# Mutational analysis of an antibody Fv against a DUF429 domain-containing protein

A helical arginine sits at the center of the site studied on this DUF429 domain-containing protein, where both chains of the starting antibody Fv meet it. Structures and binding outcomes alike are computed, with each variant judged by a model's score rather than by measurement.

Target: MPLTFIGIDPETGQNGSPTAWVDSETRDIVVQSYTADEETRAECVRTTALGHAKGIPAHETVIRIPLRMVPMLREACDAAERAQL

Starting Fv: VH: QVQLQQSGPGLVKPSQTLSLTCGISGDSISTTGNSWNWLRQSPSRGLEWLGRTYYRSQWNNDYAVSMKSRITINPDTSRNQFSLQLNSVTPEDTAVYYCARKYVDTTGKDTPPEIVWGRGTLVTVSS VL: QSVLTQPPSASGTPGQRVTISCSGSSSNIGRVTVNWYQQVPGKPPKLLIYYDMYRLSGVSDRFSGSKSGTSASLAISGLQSEDEADYYCEAYDFSLNGTVFGGGTKLTVL

That arginine is Arg68, and its helix also presents Leu67, Pro71 and Met72. Nearby lie a loop from Pro10 to Ser17, a strand bearing Ile6 and Ile8, and the charged Asp37, Glu39 and Arg64. Numbering is sequential along each chain. Residues labelled heavy or light, and all mutated residues, belong to the Fv; the rest belong to the target. Each round alters the baseline, the best design so far, which only a superior variant replaces.

1. Light p.Thr33Val alters a CDR-L1 threonine resting against Arg68 and Pro71. The variant is superior by the score and becomes the baseline. Valine keeps both contacts, and its methyl group probably suits the proline ring and the arginine's aliphatic stem better than a hydroxyl does.

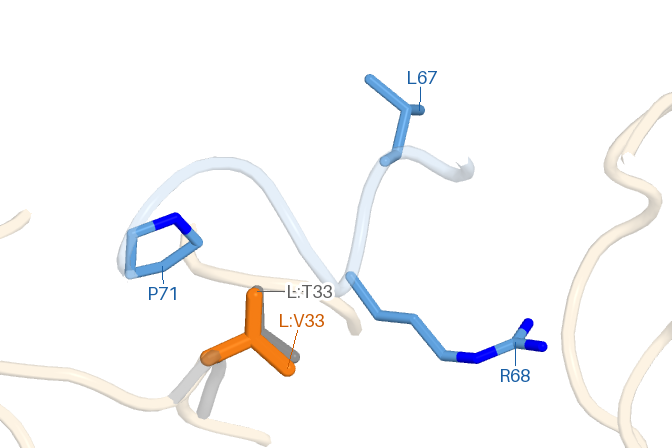
Light p.Thr33Val beside Leu67, Arg68 and Pro71, with the old side chain gray, the new one orange and target residues blue, as in all close-ups. Here and below, any dashes link polar atoms that lie close in one sampled model; some don't hold up in repeat predictions, and the text doesn't count them.

2. Heavy p.Arg56Lys is paired with light p.Gly30Val. The CDR-H2 arginine hydrogen-bonds to the Thr12 and Gly16 backbones and engages Asn15; the glycine has no stable partner. By the score the pair is superior, and both are carried forward. Lysine keeps those contacts and adds hydrogen bonds to the Gln14 backbone and Ser17, while valine grazes Pro71 and heavy Lys102 stops packing against Glu11. The compact ammonium group may fit the loop better, although neither mutation is isolated.

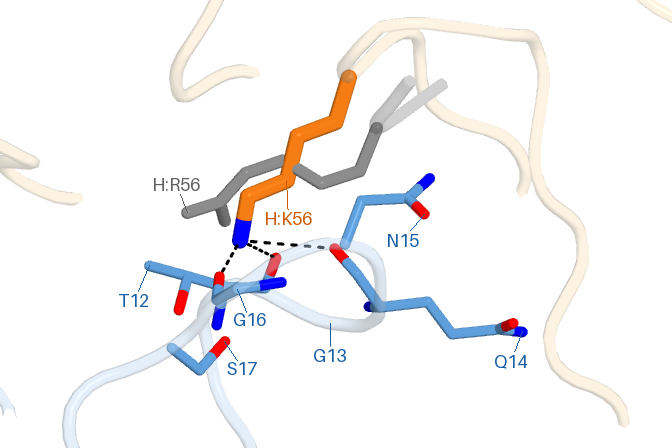
Heavy p.Arg56Lys at the loop from Thr12 to Ser17.

3. Heavy p.Thr107Ser trims a CDR-H3 residue that only brushes Tyr34 and Arg64. The score is essentially unchanged. Serine is equally peripheral, so the methyl group seems dispensable.

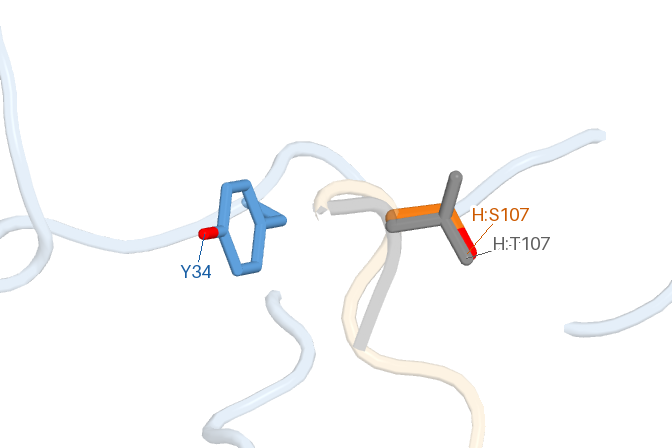
Heavy p.Thr107Ser near Tyr34.

4. Light p.Arg31Tyr replaces a CDR-L1 arginine hydrogen-bonded to the Ile6 backbone. The result is far inferior by the score. No reliable pose emerges, leaving the cause uncertain, but a rigid ring may be unable to replace a long, flexible, cationic donor.

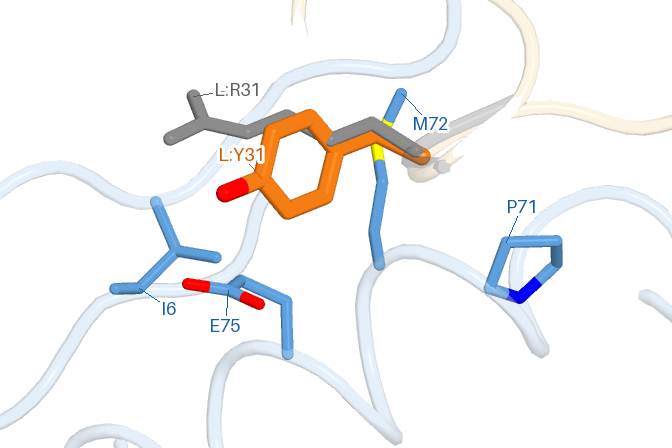
Light p.Arg31Tyr, overlaid on the baseline pose, near Ile6, Pro71, Met72 and Glu75.

5. Heavy p.Arg52Tyr and heavy p.Lys109Leu change, respectively, a hydrogen-bond donor to the Pro10 backbone and a residue that lies against Arg64 while forming salt bridges with Asp37 and Glu39. The combination is inferior by the score. Tyrosine merely skims Pro10 and Gly13, leucine retains only the Arg64 packing, and heavy Lys56 loses several hydrogen bonds. Lost polar pairing at either site could be responsible.

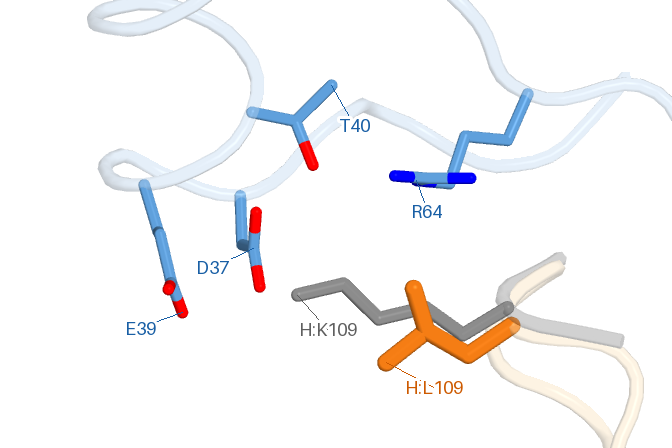
Heavy p.Lys109Leu among Asp37, Glu39, Thr40 and Arg64.

6. Heavy p.Gln58Tyr and heavy p.Gly108Trp alter a glutamine at the edge of Asn15 and a glycine whose backbone hydrogen-bonds to Arg64. The score places this variant as inferior. Tyrosine packs against Asn15 and tryptophan against Tyr34 and Arg64, but the glycine's bond disappears, as do the contacts of heavy Val104 and heavy Asp105 with Arg68. Added bulk may displace CDR-H3, though the two effects cannot be separated.

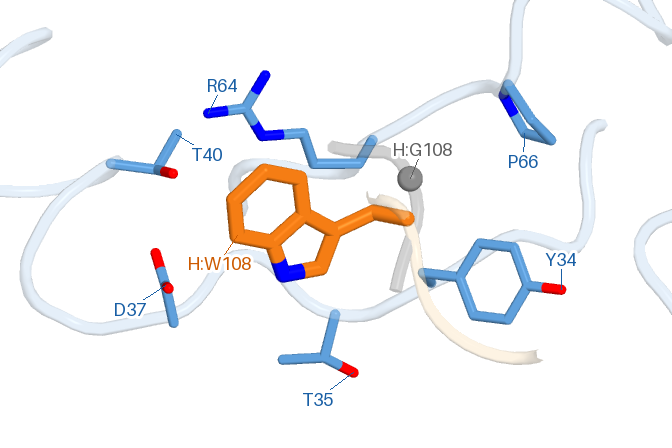
Heavy p.Gly108Trp near Tyr34, Asp37, Arg64 and Pro66.

7. Light p.Asp52Asn neutralizes a CDR-L2 aspartate in marginal contact with Pro71. It proves inferior by the score. Asparagine has no lasting target contact, and so small a difference does not explain the outcome.

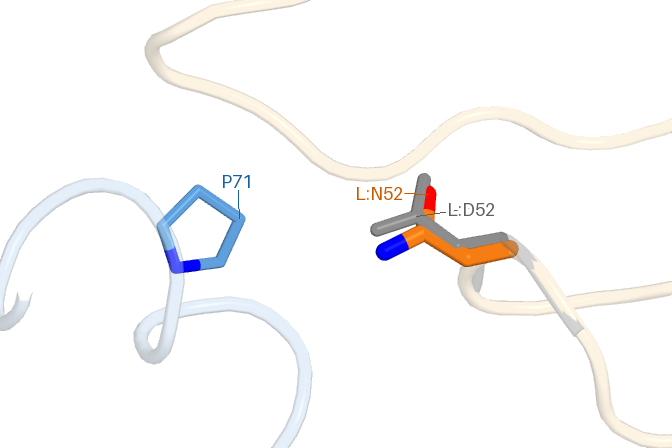
Light p.Asp52Asn near Pro71.

8. Heavy p.Gly108Lys and light p.Arg31Gly modify the residues bonded to Arg64 and to the Ile6 backbone, respectively. By the score the variant is far inferior. The model cannot place it with confidence; removing the arginine or adding a cation near Arg64 could each be the cause.

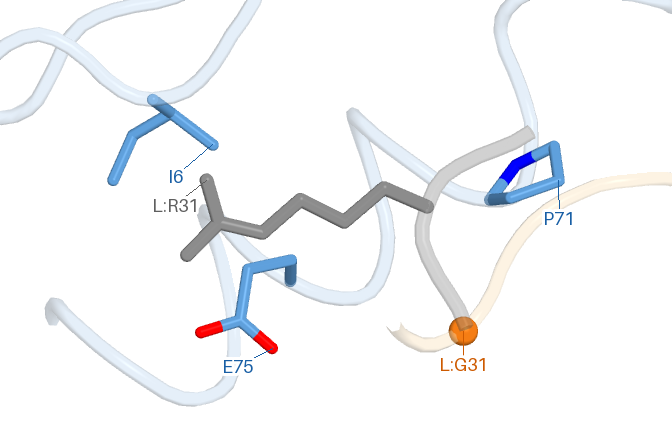
Light p.Arg31Gly, overlaid on the baseline pose, near Ile6, Pro71 and Glu75.

9. Heavy p.Gly108Glu places an acid at the glycine whose backbone binds Arg64. This single mutation is far inferior by the score. Glutamate finds no steady partner, heavy Lys109 sits close to the like-charged Arg64, and heavy Val104 leaves Arg68. Since aromatic, basic and acidic replacements all occur in inferior variants, the loop probably needs glycine's small size or backbone freedom.

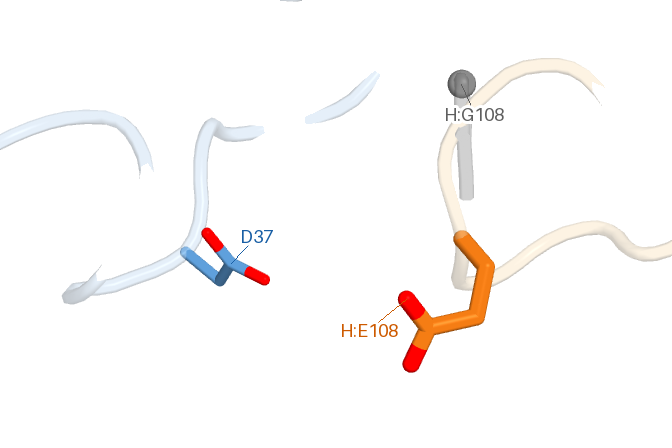
Heavy p.Gly108Glu near Asp37, with the old binder overlaid on the new pose.

10. Heavy p.Tyr54Phe and heavy p.Val104Thr alter a tyrosine that covers Gly13 and hydrogen-bonds to the Gln14 backbone, and a valine set against Glu11 and Arg68. Together they are inferior by the score. Both keep their packing, and threonine adds a hydrogen bond to Glu11, but phenylalanine cannot bond to Gln14 and heavy Lys56 loses bonds to the same loop. Weaker loop recognition plausibly outweighs the gain, although threonine may itself be costly.

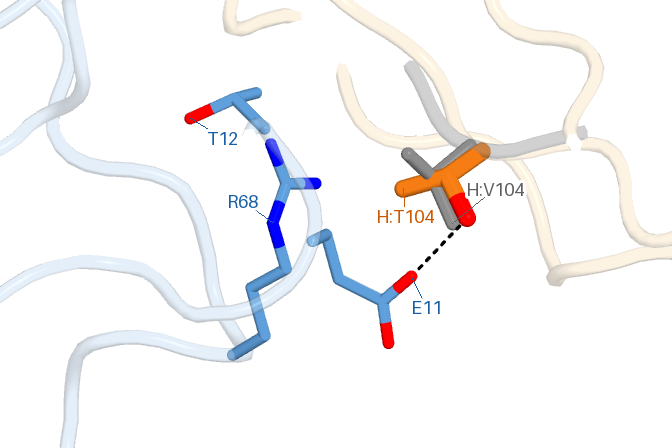
Heavy p.Val104Thr beside Glu11, Thr12 and Arg68.

11. Heavy p.Asp110Ser changes a CDR-H3 aspartate that, in the baseline, scarcely reaches Leu67. The variant is superior by the score and is adopted. Serine hydrogen-bonds to the Leu67 backbone, light Arg31 gains a main-chain bond with Met72, and light Glu90 is no longer close to the like-charged Glu11, while heavy Thr106 leaves Tyr34. A small neutral hydroxyl probably settles beside the leucine more easily than a carboxylate.

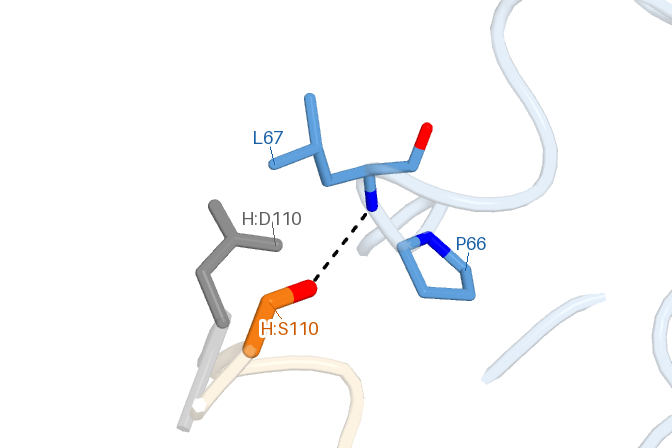
Heavy p.Asp110Ser beside Pro66 and Leu67.

12. Heavy p.Ser110Asp reverts the serine bonded to Leu67, while light p.Phe94Asn replaces a CDR-L3 ring lying against Ile8 and Met72. The score rates the pair far inferior. Aspartate again only grazes Leu67, and asparagine makes no persistent contact. The reversion alone would give back only the gain of round 11, so losing hydrophobic packing probably adds to the cost.

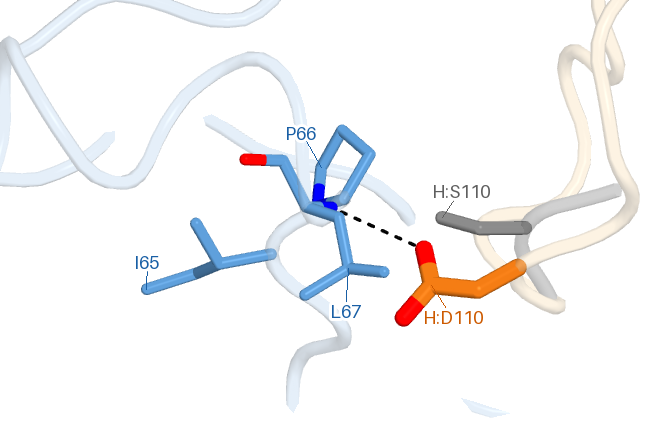
Heavy p.Ser110Asp near Ile65, Pro66 and Leu67.

13. Heavy p.Lys102Arg and light p.Arg31Lys exchange basic residues, the first salt-bridged to Glu11 and the second bonded to the Ile6 and Met72 backbones. The outcome is comparable by the score. All these interactions persist, suggesting that either long cation serves at both positions.

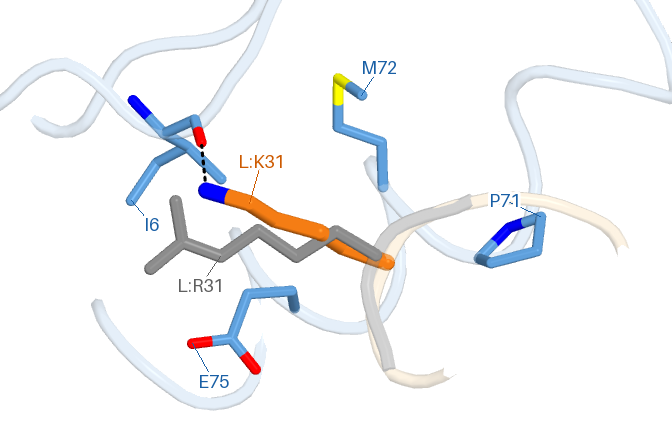
Light p.Arg31Lys near Ile6, Pro71, Met72 and Glu75.

14. Heavy p.Asp105Arg and light p.Tyr51Ser alter an aspartate whose backbone hydrogen-bonds to Arg68 and a tyrosine stacked against Leu67 and Arg68. This variant is far inferior by the score. The new arginine only brushes Tyr34 and Arg68, and serine contacts Leu67 alone. Heavy Lys109 also loses Asp37, and heavy Ser110 its Leu67 bond. Charge repulsion, lost aromatic packing or both may unsettle the interface around Arg68.

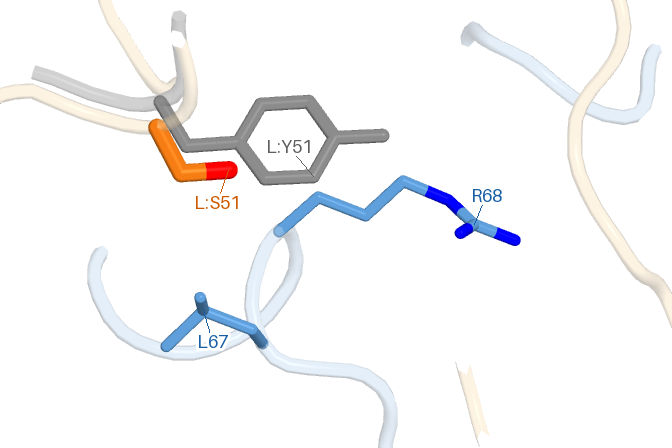
Light p.Tyr51Ser beside Leu67 and Arg68.

15. Light p.Tyr92Phe removes the hydroxyl from a CDR-L3 ring resting on Pro10. The score barely moves. Phenylalanine packs there too, so the ring appears sufficient.

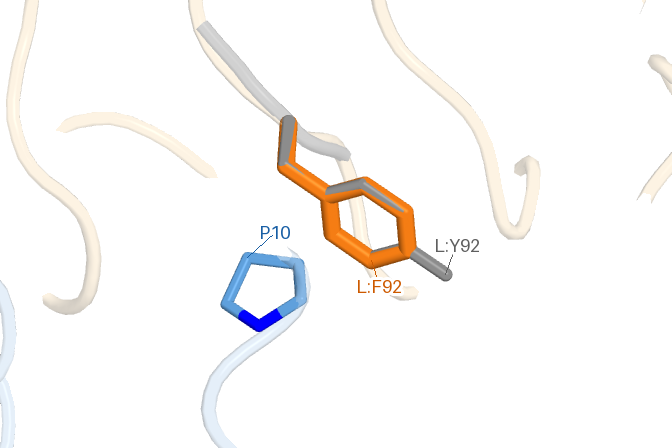
Light p.Tyr92Phe against Pro10.

16. Heavy p.Lys109Arg changes the partner of Asp37, Glu39 and Arg64, and light p.Tyr54Arg changes a CDR-L2 ring touching Leu67. By the score, variant and baseline are about level. Heavy Arg109 keeps both salt bridges despite crowding the charge of Arg64, and light Arg54 still packs on Leu67, presumably through its aliphatic stem.

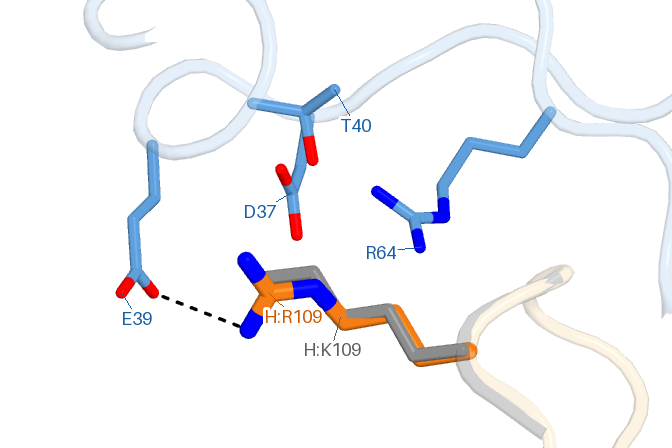
Heavy p.Lys109Arg among Asp37, Glu39, Thr40 and Arg64.

The best design is the round 11 baseline, carrying heavy p.Arg56Lys and p.Asp110Ser with light p.Gly30Val and p.Thr33Val. It is far superior to the starting Fv by the score, and its interface is predicted with confidence.

Final Fv: VH: QVQLQQSGPGLVKPSQTLSLTCGISGDSISTTGNSWNWLRQSPSRGLEWLGRTYYKSQWNNDYAVSMKSRITINPDTSRNQFSLQLNSVTPEDTAVYYCARKYVDTTGKSTPPEIVWGRGTLVTVSS VL: QSVLTQPPSASGTPGQRVTISCSGSSSNIVRVVVNWYQQVPGKPPKLLIYYDMYRLSGVSDRFSGSKSGTSASLAISGLQSEDEADYYCEAYDFSLNGTVFGGGTKLTVL

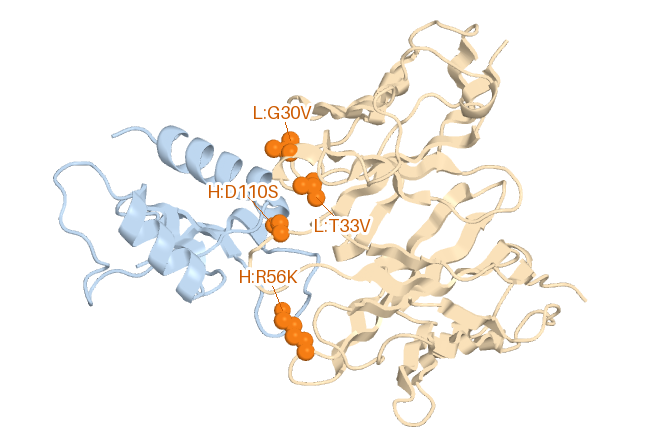
The final complex, with the target pale blue, the binder pale orange and the side chains that differ from the start as orange spheres.

The predictions favor a binder that combines nonpolar packing on the helix with polar recognition of the loops. Around Leu67, Arg68 and Pro71, they favor light Val33, an aromatic at light 51, heavy Asp105 and a small hydroxyl at heavy 110. Ile8 and Met72 suit a hydrophobic ring at light 94, and Pro10 accepts tyrosine or phenylalanine at light 92. The loop backbone is served by the donors heavy Arg52, Tyr54 and Lys56. Long cations fit at light 31 by Ile6, heavy 102 by Glu11, and heavy 109 by Asp37 and Glu39. Several of these preferences rest on paired mutations and remain provisional. The clearest changes to avoid are a large or charged residue in place of heavy Gly108, tyrosine at light 31, and asparagine in place of light Asp52 or light Phe94.